Student: A tryptophan stands out on one helix of our target, an anti-sigma factor antagonist from Amycolatopsis.

The target sequence is: MTVAVERLGRTVVLVVDGDVDLSTAPELHRAIESALDAGPRRLVVDLTLVRFLNSAGLEVLLAARRRAGQDTDLRLVATTRAVWRPLQVTRLHEELVIHASLPAAIAAPSSTGDEAATGG

The binder is a nanobody, and it starts as: QVQLVESGGGLVQAGGSLRLSCAASGFTSKYATNGWYRQAPGKEREFVAAIVSVDDTTYYADSVKGRFTISRDNAKNTVYLQMNSLKPEDTAVYYCAVIDSPGELGEEDFDYWGQGTQVTVSS

The two are predicted to dock like this:
């Protein structure tokens, strides 16, 4: 598993390539923590190249959401069944802001807590 | 319980325009992908266009890029396909489909399908 970091003004993008499991989740966690320490306005975690995501990976993403709080606008890009299915089954897709493309995740308006509650 | 109803098909001259609608009922999802597929007589069903509800990300088959535009009206739970500069090879039954995922666009990935609406483009 590799994590590439890109900085686009006040937005940090993490591109994750590979499997996210118990052995690799600590590396992803460290990359997210490092990105959040920089205090970006937005953090985008692009999971389109992730081929496997288990409970260890899901815990890292949930911890990222909690750490970001209201200070950093956390966005995911998730389009593959390998990533989407775990998020859907655990219903974490309802607690995270997910996009279908990286350009959309970068350009989207700021989210508020209310957008998750309004649905659709 | 999920129902998709296509409308707006018909007969049109080459170079003309049509607007297809796909009204969904029994289904509401922030992360849905709505797609249009078409099938001409004697051919396999082919992808035309798709839109993802969460961020309006769109995809188009190369054969329709620049001529077709997919859009949606969230308040009406309806997806539209604006078809301009129509050609005889666009003649087909057009199917609306939906999946509860911002996921991959293979035909086998879509969970629900409409009955289809006929589009006929005369030369």

How should I read the comparisons?

Tutor: Every structure and every shift in binding comes from computation, not measurement. Residues are numbered sequentially along each chain, with no antibody scheme, and mutations are always in the binder. The starting design, our current lead, has no reliably modelled position on the target.

Student: The first step is G106->R in CDR3. Does it compromise recognition of the target?

Tutor: No, predicted recognition is about the same. The arginine adds length and positive charge but finds no lasting partner on the target, so the current lead keeps its glycine.

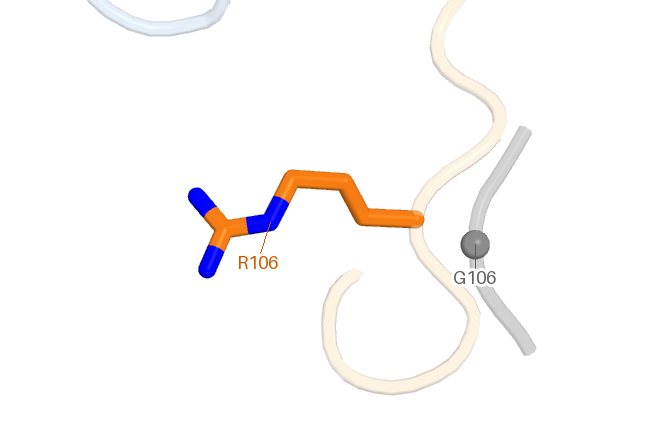
G106->R is shown with the old side chain gray and the new one orange; target residues, blue in close-ups, are too distant to appear here. Dashes in these pictures mark polar contacts in a single prediction; some don't hold up in repeat predictions, and the text doesn't count them.

Student: How would you classify Y31->N in CDR1: affinity-enhancing, affinity-reducing or neutral?

Tutor: Affinity-reducing, by prediction. An aromatic ring gives way to a small amide, but neither version settles convincingly on the target, so no contact explains the decline.

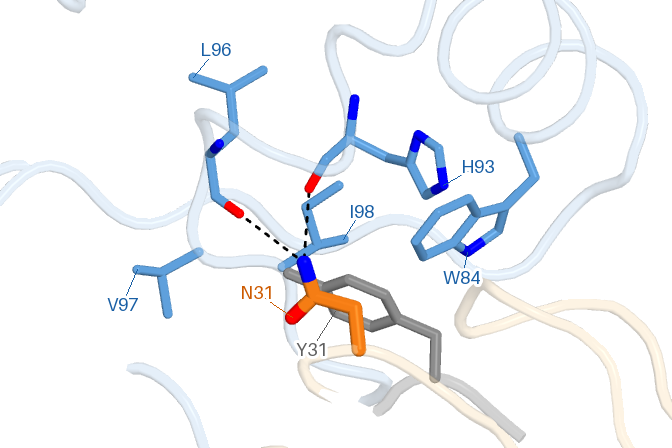
Y31->N is shown with target W84, H93, L96, V97 and I98.

Student: Is P102->S/G103->I/D109->N, all in CDR3, deleterious to binding?

Tutor: Yes, it is computed to be deleterious. It removes a rigid proline, a flexible glycine and a negative charge together. The loop's shape may change, but there is no dependable structure, and no single mutation can be blamed.

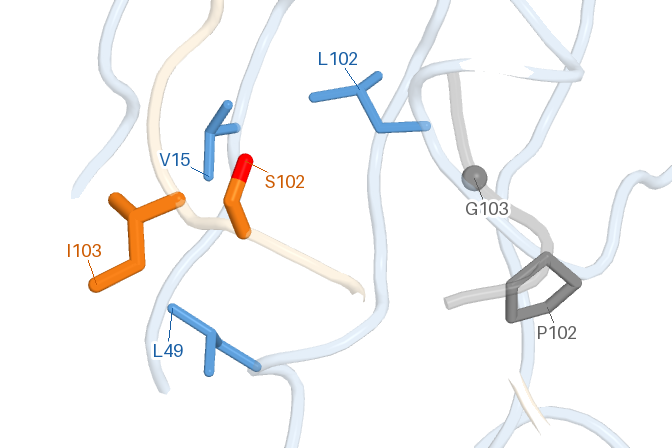
P102->S/G103->I is shown near target V15, L49 and L102, with the old binder laid onto the new pose.

Student: If D100->N were made in CDR3, would binding suffer?

Tutor: Yes, modelled binding would suffer. Asparagine keeps roughly the shape of aspartate without its charge, so the charge may matter, though no trustworthy contacts show why. The starting design remains the current lead.

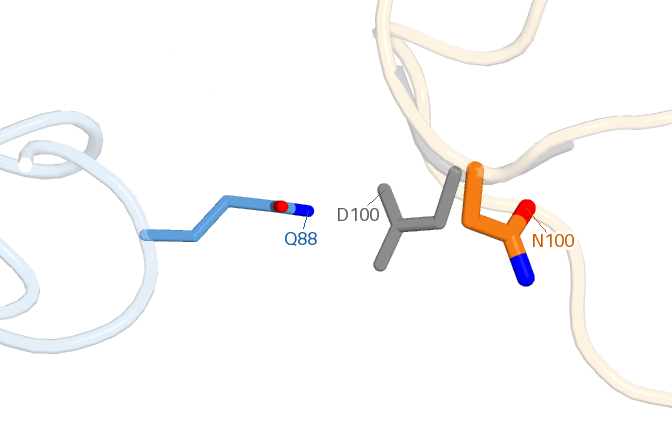
D100->N is shown beside target Q88.

Student: Does S101->R, next along CDR3, compromise recognition?

Tutor: No, predicted recognition improves, and this becomes the current lead. The binder now takes a definite position, with its R101 lying against the tryptophan, target W84, and hydrogen bonding to the backbone of target T79. Arginine's reach and flat end probably supply packing that serine cannot. One possible drawback is that its positive charge sits near target R81.

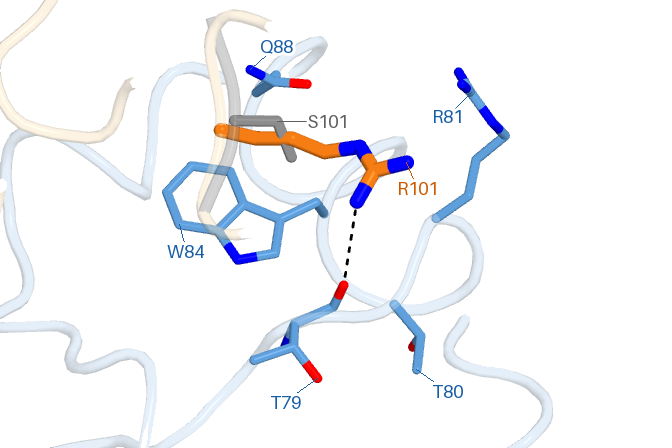
Binder S101->R is shown with target T79, T80, R81, W84 and Q88.

Student: Is the neighbouring P102->H affinity-enhancing, affinity-reducing or neutral?

Tutor: Strongly affinity-reducing in the prediction. In the current lead, binder P102 nestles against target T79, W84 and A100. With histidine there, the binder can no longer be placed reliably. The larger ring may fit poorly, or the loop may need proline's stiffness.

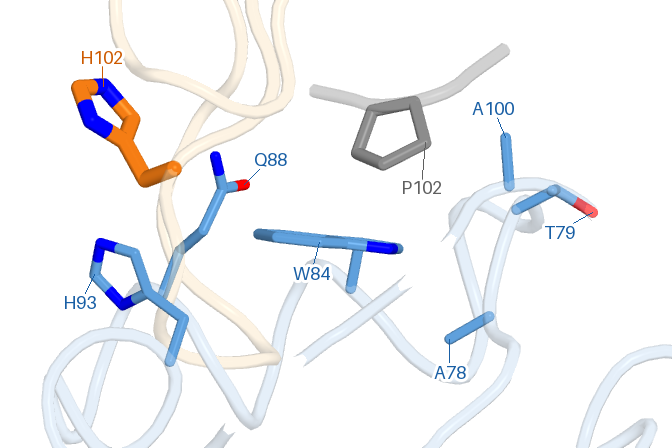
P102->H is overlaid on the earlier pose, among target A78, T79, W84 and A100.

Student: Is a hydrophobic replacement, P102->I, deleterious?

Tutor: Yes, it is predicted to be severely deleterious. Proline's packing gives way to an uncertain arrangement, even though isoleucine is also nonpolar. Hydrophobicity alone seems insufficient beside target W84.

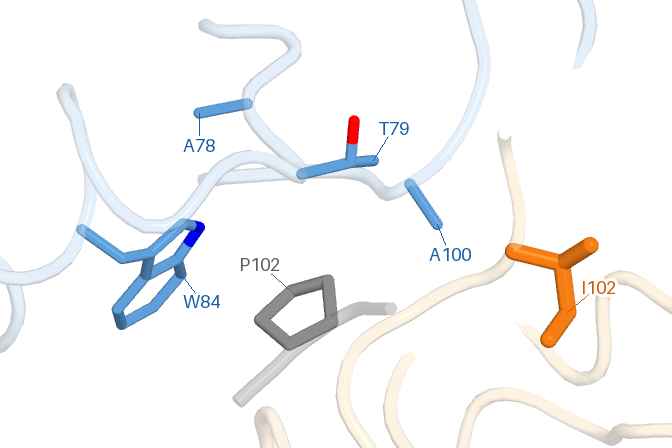
P102->I is overlaid on the earlier pose, with target A78, T79, W84 and A100.

Student: Would binding suffer with the small, polar P102->N?

Tutor: Yes, computed binding would suffer badly, again with no clear placement. Three quite different replacements fail, which suggests that proline's compact ring and constrained backbone are what suit this spot. Binder P102 stays.

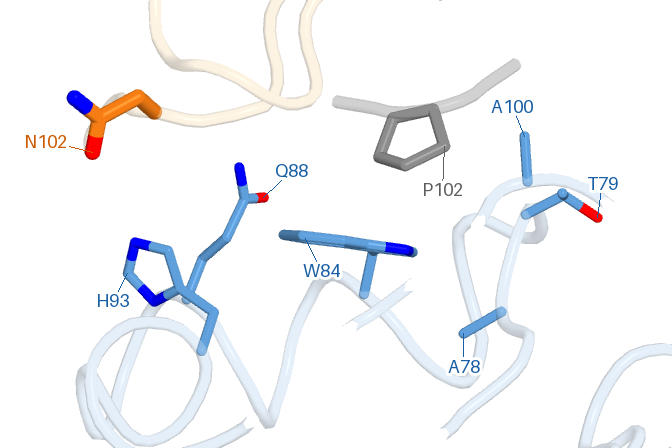
P102->N is overlaid on the earlier pose, near target T79, W84, Q88 and A100.

Student: Does a proline one position earlier, R101->P, compromise recognition?

Tutor: Yes, predicted recognition is greatly compromised. The side chain that reaches target T79 and W84 is gone, and no convincing complex forms. Proline probably cannot span that distance, and it may also bend the loop unfavorably.

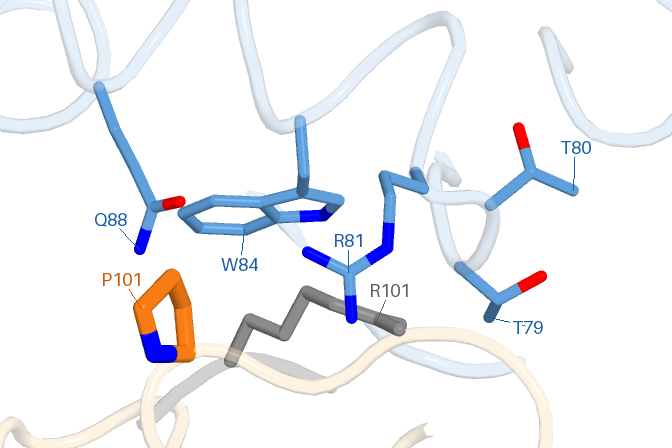
R101->P is overlaid on the earlier pose, with target T79, R81 and W84.

Student: The next step pairs CDR1 and CDR2 mutations, Y31->F/D56->G. How do you classify it?

Tutor: As affinity-enhancing in the model, and both mutations enter the current lead. Binder Y31 rests against target W84 and I98 and hydrogen bonds to the backbone of target L96. F31, lacking the hydroxyl, gives up that bond and lies against target W84 and H93. The backbone of binder D100 also loses a hydrogen bond to target Q88. Binder position 56 makes no persistent contact either way, though this step alone cannot divide the credit.

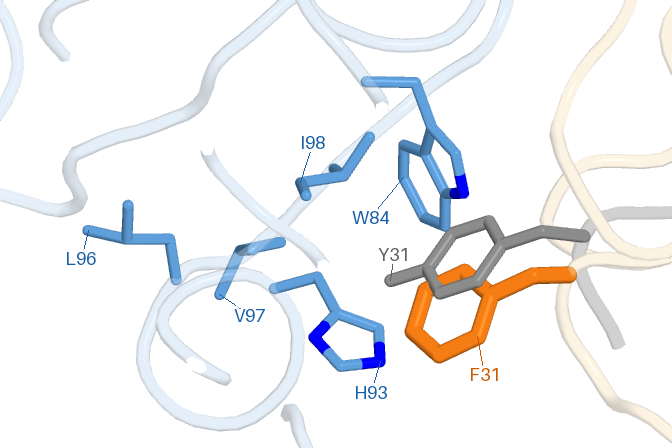
Y31->F is shown with target W84, H93, L96 and I98.

Student: Is the reversal F31->Y deleterious when G56 is retained?

Tutor: Yes, the prediction is that it is deleterious, which isolates a preference for phenylalanine. Tyrosine touches target W84, H93 and I98 and regains the bond to the target L96 backbone, while binder D100 recovers its backbone bond to target Q88. However, the binder shifts, and its P102 loses contact with target T79. The hydroxyl plausibly gains its hydrogen bond at the expense of a better overall fit. F31 stays.

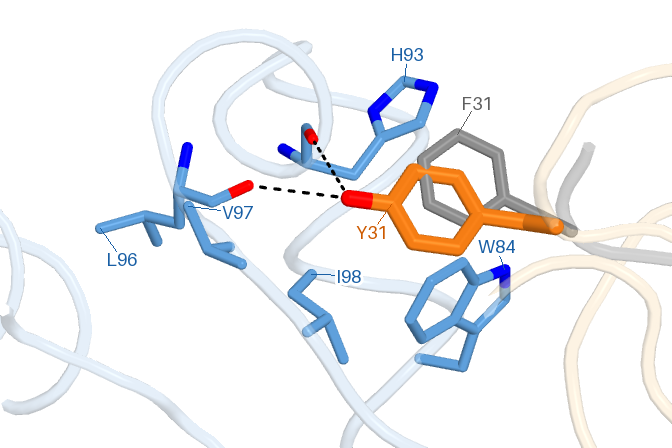
F31->Y is shown with target W84, H93, L96 and I98.

Student: If D55->E/R101->Y/G106->R were made across CDR2 and CDR3, would binding suffer?

Tutor: No, predicted binding would improve greatly, and all three join the current lead. Binder Y101 spreads across target T79, T80, R81, W84 and R85. It lacks arginine's bond to the T79 backbone, but hydrogen bonds to target R81, where two positive charges previously sat close together.

In CDR2, binder E55 keeps aspartate's packing against target A100 and A104 and its bond to the A100 backbone. It leaves target H99 and hydrogen bonds to both the backbone and side chain of target S101. Binder R106 has no consistent partner.

Elsewhere, binder D100 gains a salt bridge with target R85 and a backbone bond to target Q88, and binder G103 bonds backbone to backbone with target T79. Binder V52 and T57 lose touch with target A100, and T57 loses its bond to target S101. Broader packing and less repulsion could explain the gain, but the mutations arrive together, so none takes sole credit.

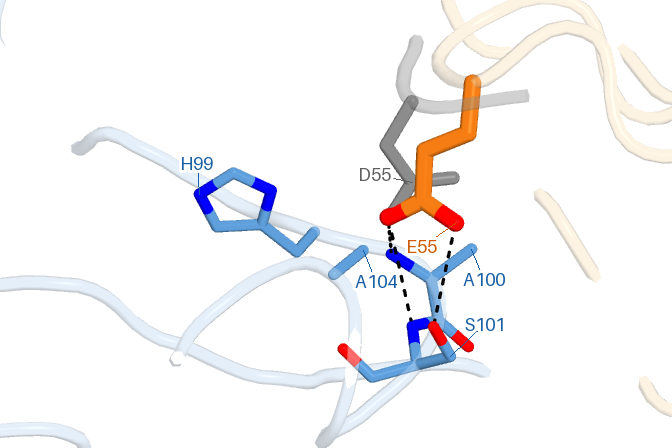
D55->E is shown with target H99, A100, S101 and A104.

Student: Does Y101->I compromise recognition?

Tutor: Yes, modelled recognition falls sharply. Tyrosine's broad contact and its bond to target R81 are lost, and the binder's position becomes uncertain. A short, branched side chain seems a poor substitute for a flat ring with a polar tip.

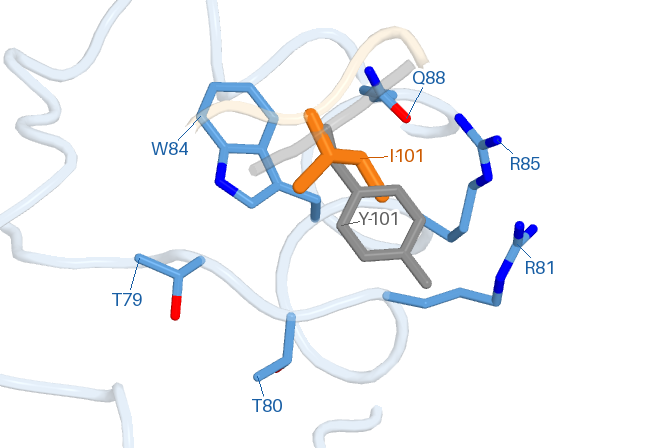
Y101->I is shown with target T79, T80, R81, W84 and R85.

Student: Where does F31->Y/E55->D/Y101->G fall: enhancing, reducing or neutral?

Tutor: It is expected to reduce affinity greatly, and it yields no dependable complex. Glycine removes the ring covering target R81 and W84, aspartate shortens the reach toward target S101, and binder Y31 is already disfavored on its own. Their individual shares are unclear.

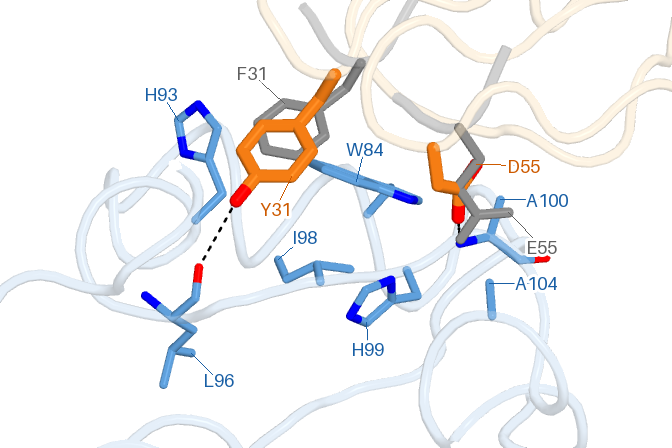
F31->Y/E55->D is shown with target W84, H93, H99, A100 and A104.

Student: Is F31->T/E55->W/D100->Q deleterious?

Tutor: Yes, highly deleterious by prediction, with no settled placement. Threonine removes the ring against target W84 and H93, tryptophan puts bulk where glutamate bonds to target S101, and glutamine cannot form a salt bridge with target R85. Any of these could contribute.

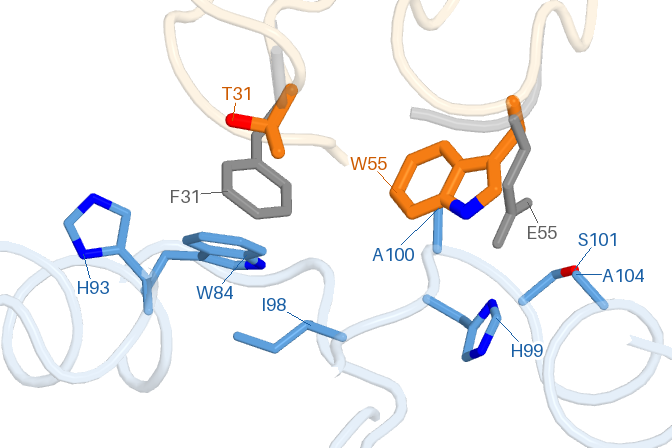
E55->W/F31->T is overlaid on the earlier pose, with target W84, H93, A100 and S101.

Student: Would binding suffer with Y101->D?

Tutor: Yes, computed binding would suffer heavily, and the binder loses its defined position. A negative charge might seem suited to target R81 and R85, but aspartate is probably too short to replace tyrosine's packing against them and W84. The current lead is unchanged.

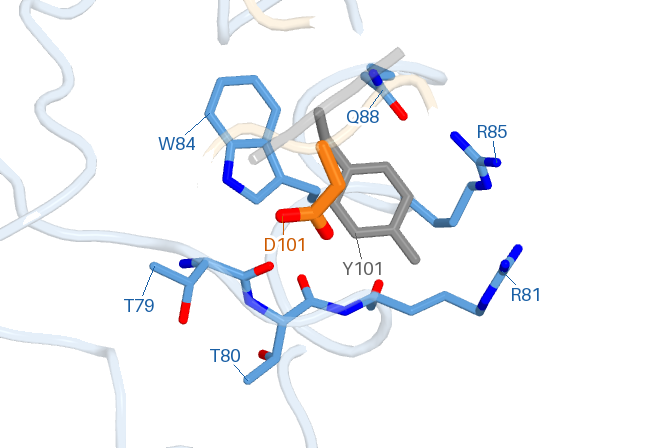
Y101->D is overlaid on the earlier pose, with target T79, R81, W84 and R85.

Student: Which design comes out best overall?

Tutor: The one carrying Y31->F/D55->E/D56->G/S101->Y/G106->R. It is predicted to bind far better than the start, and its interface is modelled with confidence.

Its sequence is: QVQLVESGGGLVQAGGSLRLSCAASGFTSKFATNGWYRQAPGKEREFVAAIVSVEGTTYYADSVKGRFTISRDNAKNTVYLQMNSLKPEDTAVYYCAVIDYPGELREEDFDYWGQGTQVTVSS

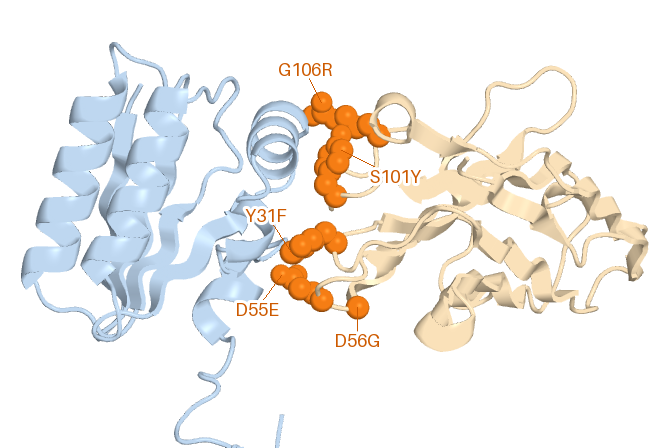
The whole final complex is shown with the target pale blue, the binder pale orange and the side chains that differ from the start as orange spheres.

Student: So what does this target want from a binder?

Tutor: The predictions favor surrounding target W84 with three binder rings: phenylalanine at 31, tyrosine at 101 and proline at 102. Position 101 seems to need a long side chain with a flat, hydrogen-bonding end. Arginine serves, but the best design has tyrosine, which brings no positive charge to target R81.

Around that core, they favor acidic binder residues. D100 pairs with target R85, D111 pairs with target R81 and R85, and E55 hydrogen bonds to the target loop at A100 and S101. The backbones of binder G103 and D109 hold target T79 and R81 respectively, while binder E104 rests against target T80. Binder G56 and R106 come along without any demonstrated benefit of their own.

The predictions argue against replacing binder P102, neutralizing D100, restoring the hydroxyl at 31, or putting a short or branched residue at 101. An extra hydrogen bond or an opposite charge appears to be a poor trade if it disturbs the packing around the tryptophan.